A phenylalanine on one of the target's helices was the landmark of this site, with binder side chains gathered around it. Elsewhere the site offered a loop bearing arginine and aspartate, and a stretch containing histidine, arginine and leucine. The target was a RES domain-containing protein from Bacteroidota, possibly just one domain of it.

Target sequence: MLVFRIALSKYADNLIASGRAARWNFDDVKVVYAAGSQSLACLENVVHRSKLGLSGNFSVMHIEIPDGIAFDTINASNLSKNWTRFEQMHITQKIGSVWVKENKKAVLRIPSSIIQDEYNYLINPNHVDFLKIKLVKVAPFLFDERIKN

Starting minibinder, 94 residues: MTPEEEAEVLAILRAIVRELFGPDFANPTMNQQLWLLSELVEFLGLDDDDEVIVDGETMTVREAMRRLREAGDKPVTFDDEQIEQVALAKARAR

Folding the sequences together gives this model.
Amino acid sequence: MLVFRIALSKYADNLIASGRAARWNFDDVKVVYAAGSQSLACLENVVHRSKLGLSGNFSVMHIEIPDGIAFDTINASNLSKNWTRFEQMHITQKIGSVWVKENKKAVLRIPSSIIQDEYNYLINPNHVDFLKIKLVKVAPFLFDERIKN
Amino acid sequence: MTPEEEAEVLAILRAIVRELFGPDFANPTMNQQLWLLSELVEFLGLDDDDEVIVDGETMTVREAMRRLREAGDKPVTFDDEQIEQVALAKARAR
């Protein structure tokens, strides 16, 4: 299956995780984030970036997860009602960080905090199956001008 | 960007910073500070090599993240006006 990441072009030519804290990892826990669609990847950037943040050079990364790779799933129904709130972010950060440390699978499907019933994917670079996960295409990505206004 | 658009972005940023780093958000944890810096960097379009001021000292975003890890839950002070000016200068150069 294909998953997608829209990132600044200087970081888009490899699957190196920065380890920056995000919703599903504590700082210094290396994990790659990708969206289930290019439209969701776009929206994930739009909600986190100002007009200044969207003014850079972006690329869309097409990441192939082979069909033989099993993944774990977190269902939103198993999270608190307010799991997307800033004050509860440490809960999802712990879930994702523990999952990376356990290192049982290369891929975790997580609920989107933005679009109900849509999914993002965590990819663990420390798992042996990571070697099978490929960055198969990188192309320039332009945010529509109406989004940036 | 027009001056009006810059002012609007800065007003939104200042509201976010005041909500998250103001006196009413007392004693943020190390994890909260690291996440908030990561969110600000992304929001403003900065990267690891851009410079910020932390406790009066100029360093890269990468170094600021390392400083926050070393500080633990001890509060660290960012110069939010300086971060804004770096972001604006970067956007104007594009």

All structures and effects described here were computed, not measured.

At the start, binder helix 2 supplied much of the interface, reaching that phenylalanine, Phe86, as well as the target's Ala21, His48 and Arg49. Helix 1 lay against target Lys51 and Leu52, and helix 3 faced Arg20 and Asp27. Each mutant of the binder was compared with the reference, meaning the best design up to that point.

The way I see it, Ile12 to Glu, in helix 1, was a predicted gain for binding. Neither side chain kept a steady contact with the target. Binder Val9 newly settled against target Ser50, but the contacts offered no clear explanation. This mutant became the reference.

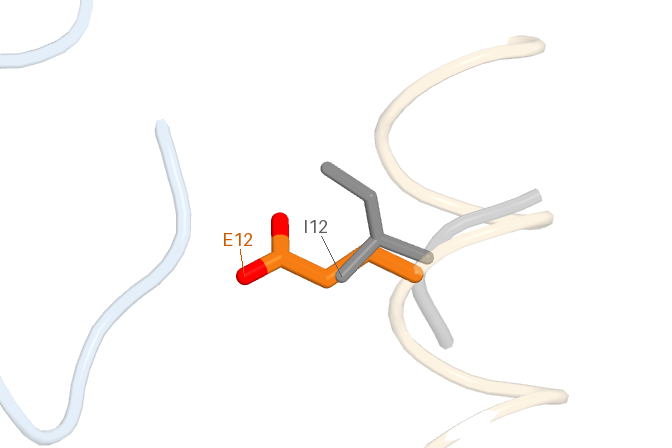
Ile12 to Glu, with the old side chain gray and the new one orange; target residues, blue in other close-ups, were too distant to draw. These views use one predicted model apiece and draw its polar contacts as dashes; the text counts only contacts that most of the models share.

With Glu42 to Asn, in helix 2, the binder was expected to bind about as tightly. Glutamate had rested against target His48 and Arg49 and formed a salt bridge with the latter. Neutral asparagine lost the bridge but kept the packing and backbone hydrogen bond with Arg49, suggesting that this charge pair had added little. The reference stood.

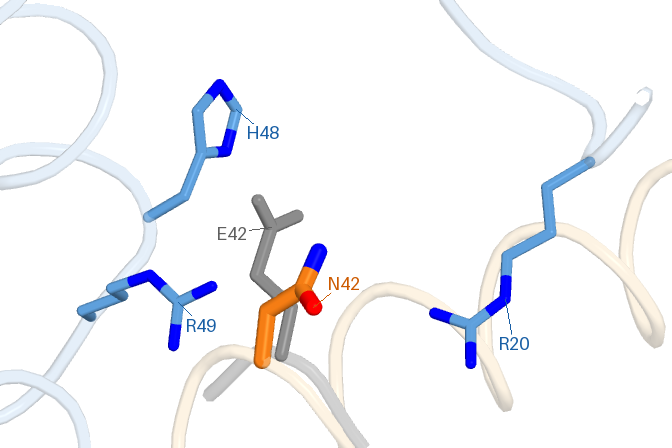
Glu42 to Asn, with target Arg20, His48 and Arg49.

When the binder took on Met65 to Arg, in helix 3, its predicted engagement with the target was enhanced. Methionine had simply leaned on target Arg20. Arginine did so too, while also hydrogen bonding to the backbone of Ser18 and Gly19 and forming a salt bridge with Asp27. Its long stem and charged tip probably suited a loop rich in oxygen atoms. The edit was kept.

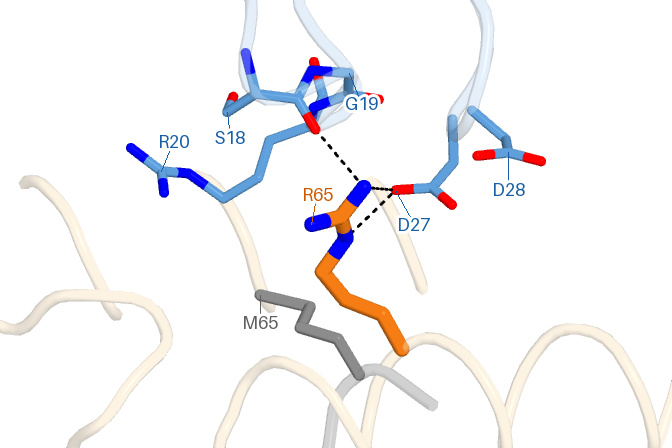
Met65 to Arg, with target Ser18, Gly19, Arg20, Asp27 and Asp28.

Given Phe43 to Asn, in helix 2, the binder was predicted to bind much as before. The ring had lain against target Arg49 and Ser50. Asparagine gave up that packing, retained the backbone hydrogen bonds with Ser50 and Gly53, and added bonds to the His48 backbone. Main-chain pairing may therefore have mattered more than the ring. Phenylalanine stayed.

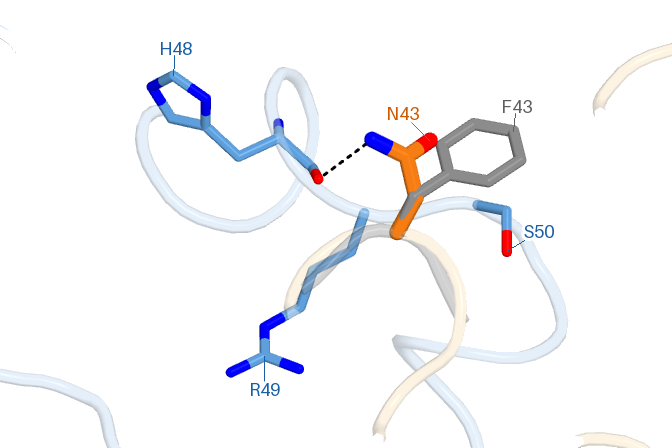
Phe43 to Asn, beside target His48, Arg49 and Ser50.

With Phe25 to Leu in place, the target was engaged about as well as by the reference, according to the prediction. This loop phenylalanine had touched target Phe86 and Glu87, whereas leucine reached only Phe86. A smaller hydrophobic group apparently sufficed, but the edit was not adopted.

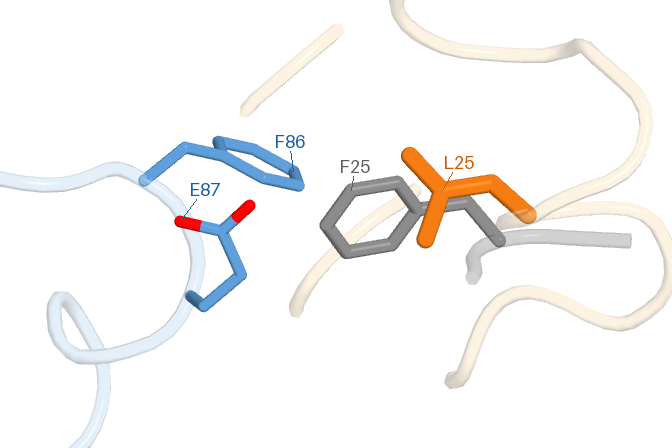
Phe25 to Leu, with target Phe86 and Glu87.

For Glu39 to Lys, in helix 2, computed binding was steady. Both residues hydrogen bonded to target His48. Histidine can donate or accept a hydrogen bond, which may have helped it tolerate the reversed charge. The reference was unchanged.

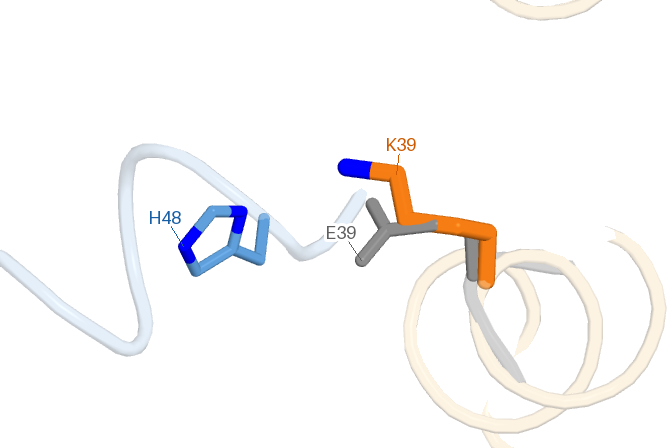
Glu39 to Lys, beside target His48.

As I read it, Trp35 to Tyr together with Glu42 to Asp, both in helix 2, was a gain for predicted binding. Tyrosine covered the same target residues as tryptophan: Ala21, Ala22, Phe86 and Met89. Glu42 had no salt bridge in the current reference, whereas the shorter aspartate paired with both target Arg20 and Arg49. Binder Ser38 also gained hydrogen bonds to Arg20, while binder Asp48 lost its bridge there. Neither edit could be credited alone, and both were carried forward.

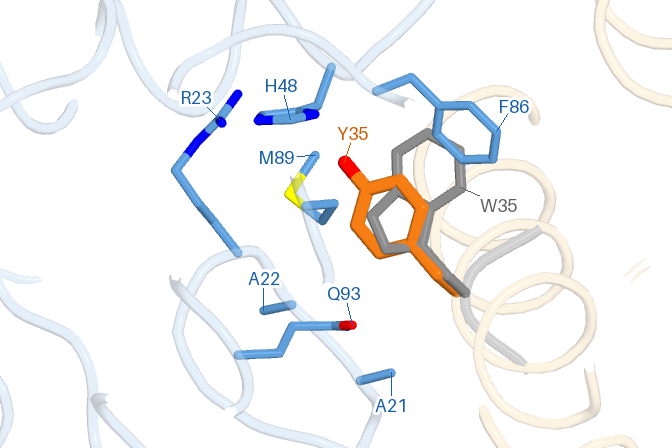
Trp35 to Tyr, among target residues including Ala21, Ala22, Phe86 and Met89.

With Glu39 to Ser, the binder was expected to hold on about as tightly. The short serine only grazed target His48, to which glutamate had hydrogen bonded. Taken with the lysine mutant, this suggested that neither the charge nor the bond was essential. Glutamate remained.

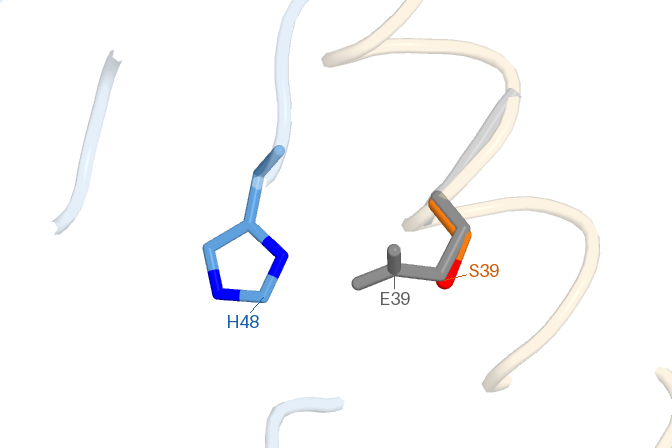
Glu39 to Ser, with target His48.

When the binder took on Gly45 to Phe, in the loop after helix 2, its predicted engagement was severely impaired. Glycine had just brushed target Arg49 and Gly53. The mutant could not be placed reliably on the target, so its contacts were unknown. Perhaps the ring had no room, or the loop needed a backbone shape that glycine adopts easily. The edit was dropped.

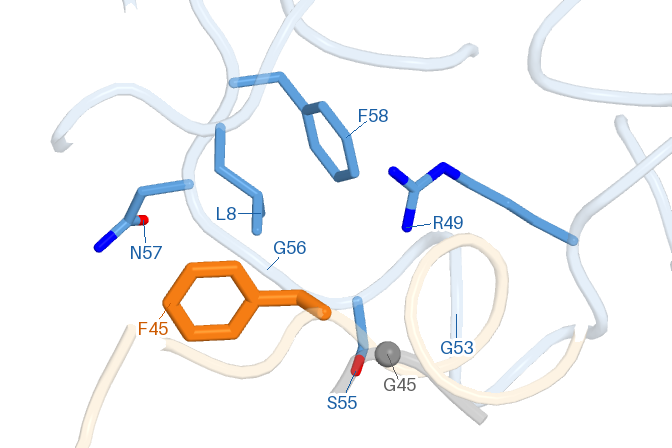
Gly45 to Phe, laid onto the earlier design's pose, with target residues including Arg49, Gly53 and Phe58.

Given Arg65 to Ile, the binder was predicted to bind the target worse. Isoleucine still touched target Arg20, but could not reproduce the hydrogen bonds to Ser18 and Gly19 or the salt bridge with Asp27. Methionine had shown the same limitation, so arginine's advantage probably lay in its polar tip. Arginine was retained.

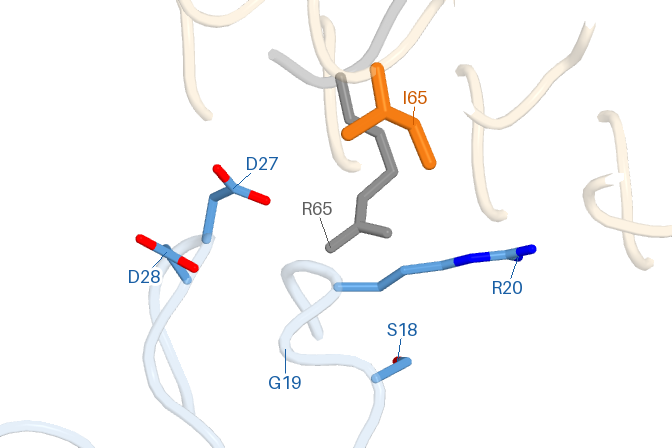
Arg65 to Ile, with target Ser18, Gly19, Arg20, Asp27 and Asp28.

With Gln32 to Trp and Asp42 to His in place on helix 2, modelled engagement was poorer than with the reference. Glutamine had rested on target Phe86, while tryptophan met Glu87 instead. Histidine stayed against target Arg49 but lost aspartate's salt bridges, and binder Ser38 and Val41 lost contacts with target Arg20. A looser hold on that arginine was one plausible cause, though the two edits could not be separated. Neither was kept.

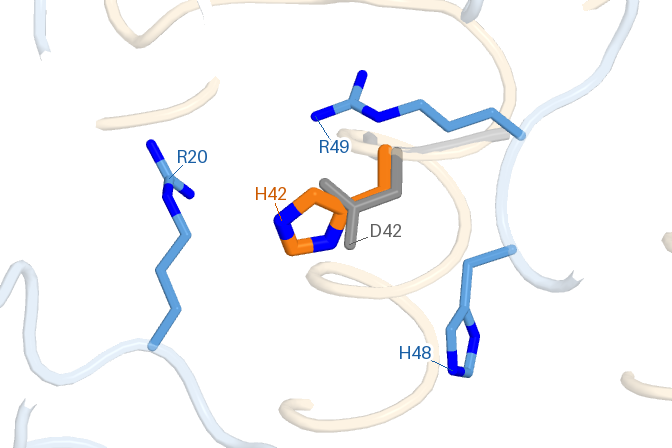
Asp42 to His, with target Arg20, His48 and Arg49.

For Asp47 to Asn, in the loop after helix 2, predicted binding held level. Asparagine still lay against target Tyr11, but the salt bridge to target Lys10 disappeared, as did the one from binder Asp49. Those pairs seemed dispensable, as surface salt bridges often are. The reference stood.

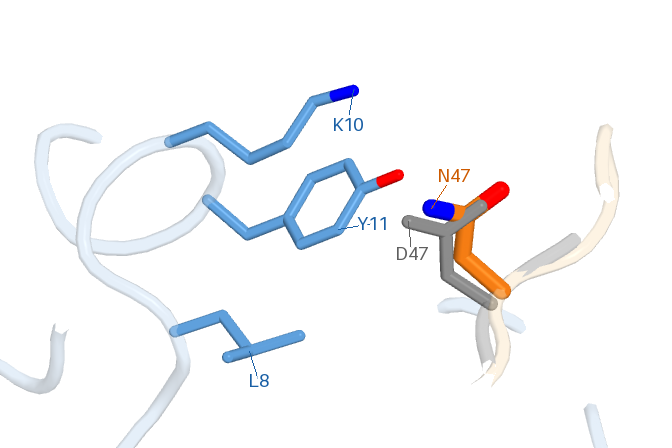
Asp47 to Asn, with target Leu8, Lys10 and Tyr11.

To my eye, Pro28 to Lys, in the loop before helix 2, was a gain for computed binding. Proline had made no lasting contact, and lysine only skimmed target Phe86. Elsewhere, binder Phe43 gained packing with target His48 and Arg49, and binder Leu13 replaced Met1 and Val9 against target Leu52. Removing proline's backbone constraint may have let the binder resettle, but the contacts left the cause uncertain. This mutant became the reference.

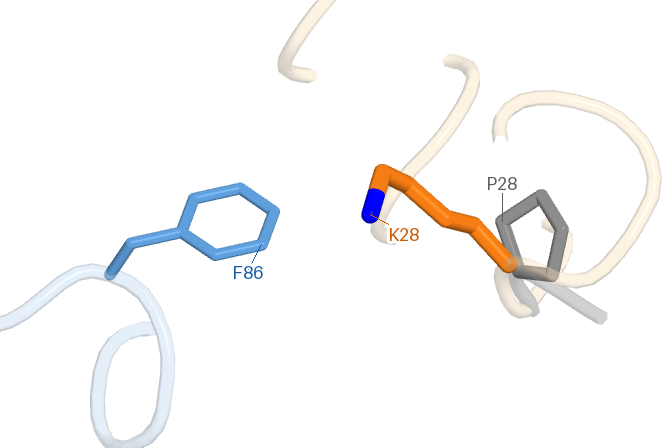
Pro28 to Lys, near target Phe86.

With Arg69 to Lys, in helix 3, the binder was expected to bind less tightly. Lysine preserved the salt bridges to target Asp27 and Asp28 but lost arginine's packing against them. Binder Arg65 also lost its hydrogen bond to target Ser18. Charge alone seemed insufficient here, perhaps because arginine's broad, flat tip fitted the loop better. The edit was set aside.

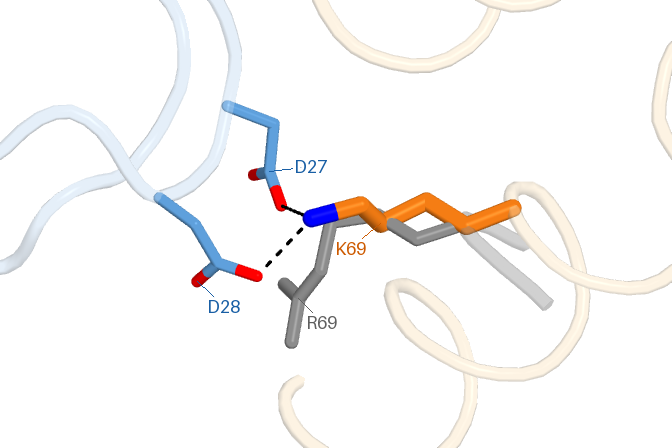
Arg69 to Lys, with target Asp27 and Asp28.

Once the binder took on Leu13 to Ala, in helix 1, its modelled engagement improved. Leucine had pressed against target Leu52, which alanine scarcely reached, but binder Val9 and Glu12 now packed there instead. Trimming the side chain may have let the helix sit more comfortably. The edit was kept.

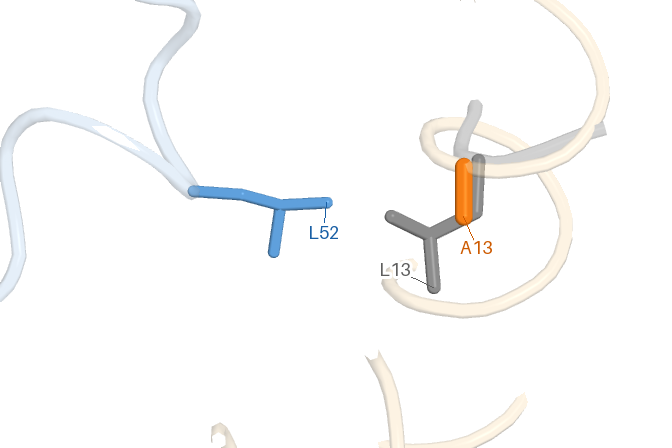
Leu13 to Ala, beside target Leu52.

The best design thus combined Ile12 to Glu, Leu13 to Ala, Pro28 to Lys, Trp35 to Tyr, Glu42 to Asp and Met65 to Arg. It was predicted to bind far better than the start, and its interface was modelled with confidence.

Final sequence: MTPEEEAEVLAEARAIVRELFGPDFANKTMNQQLYLLSELVDFLGLDDDDEVIVDGETMTVREARRRLREAGDKPVTFDDEQIEQVALAKARAR

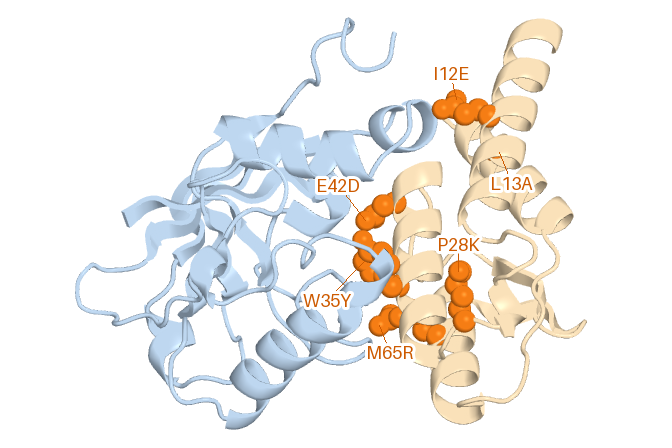
The final complex, with the target pale blue, the binder pale orange and the side chains that differ from the start as orange spheres.

The predictions most clearly favored arginines at binder positions 65 and 69, facing the target loop from Ser18 to Asp28. Along helix 2, they favored tyrosine at 35, against the target's Ala21, Ala22, Phe86 and Met89, jointly with aspartate at 42, between Arg20 and Arg49. Near target Leu52 they preferred glutamate at 12 and a small side chain at 13, and near Phe86, lysine over proline at 28. Binder positions 25, 39, 43 and 47 tolerated the substitutions tried, with 43 keeping its backbone pairing. The predictions argued against hydrophobic replacements at 65, lysine at 69, tryptophan at 32 combined with histidine at 42, and above all a bulky ring in place of Gly45.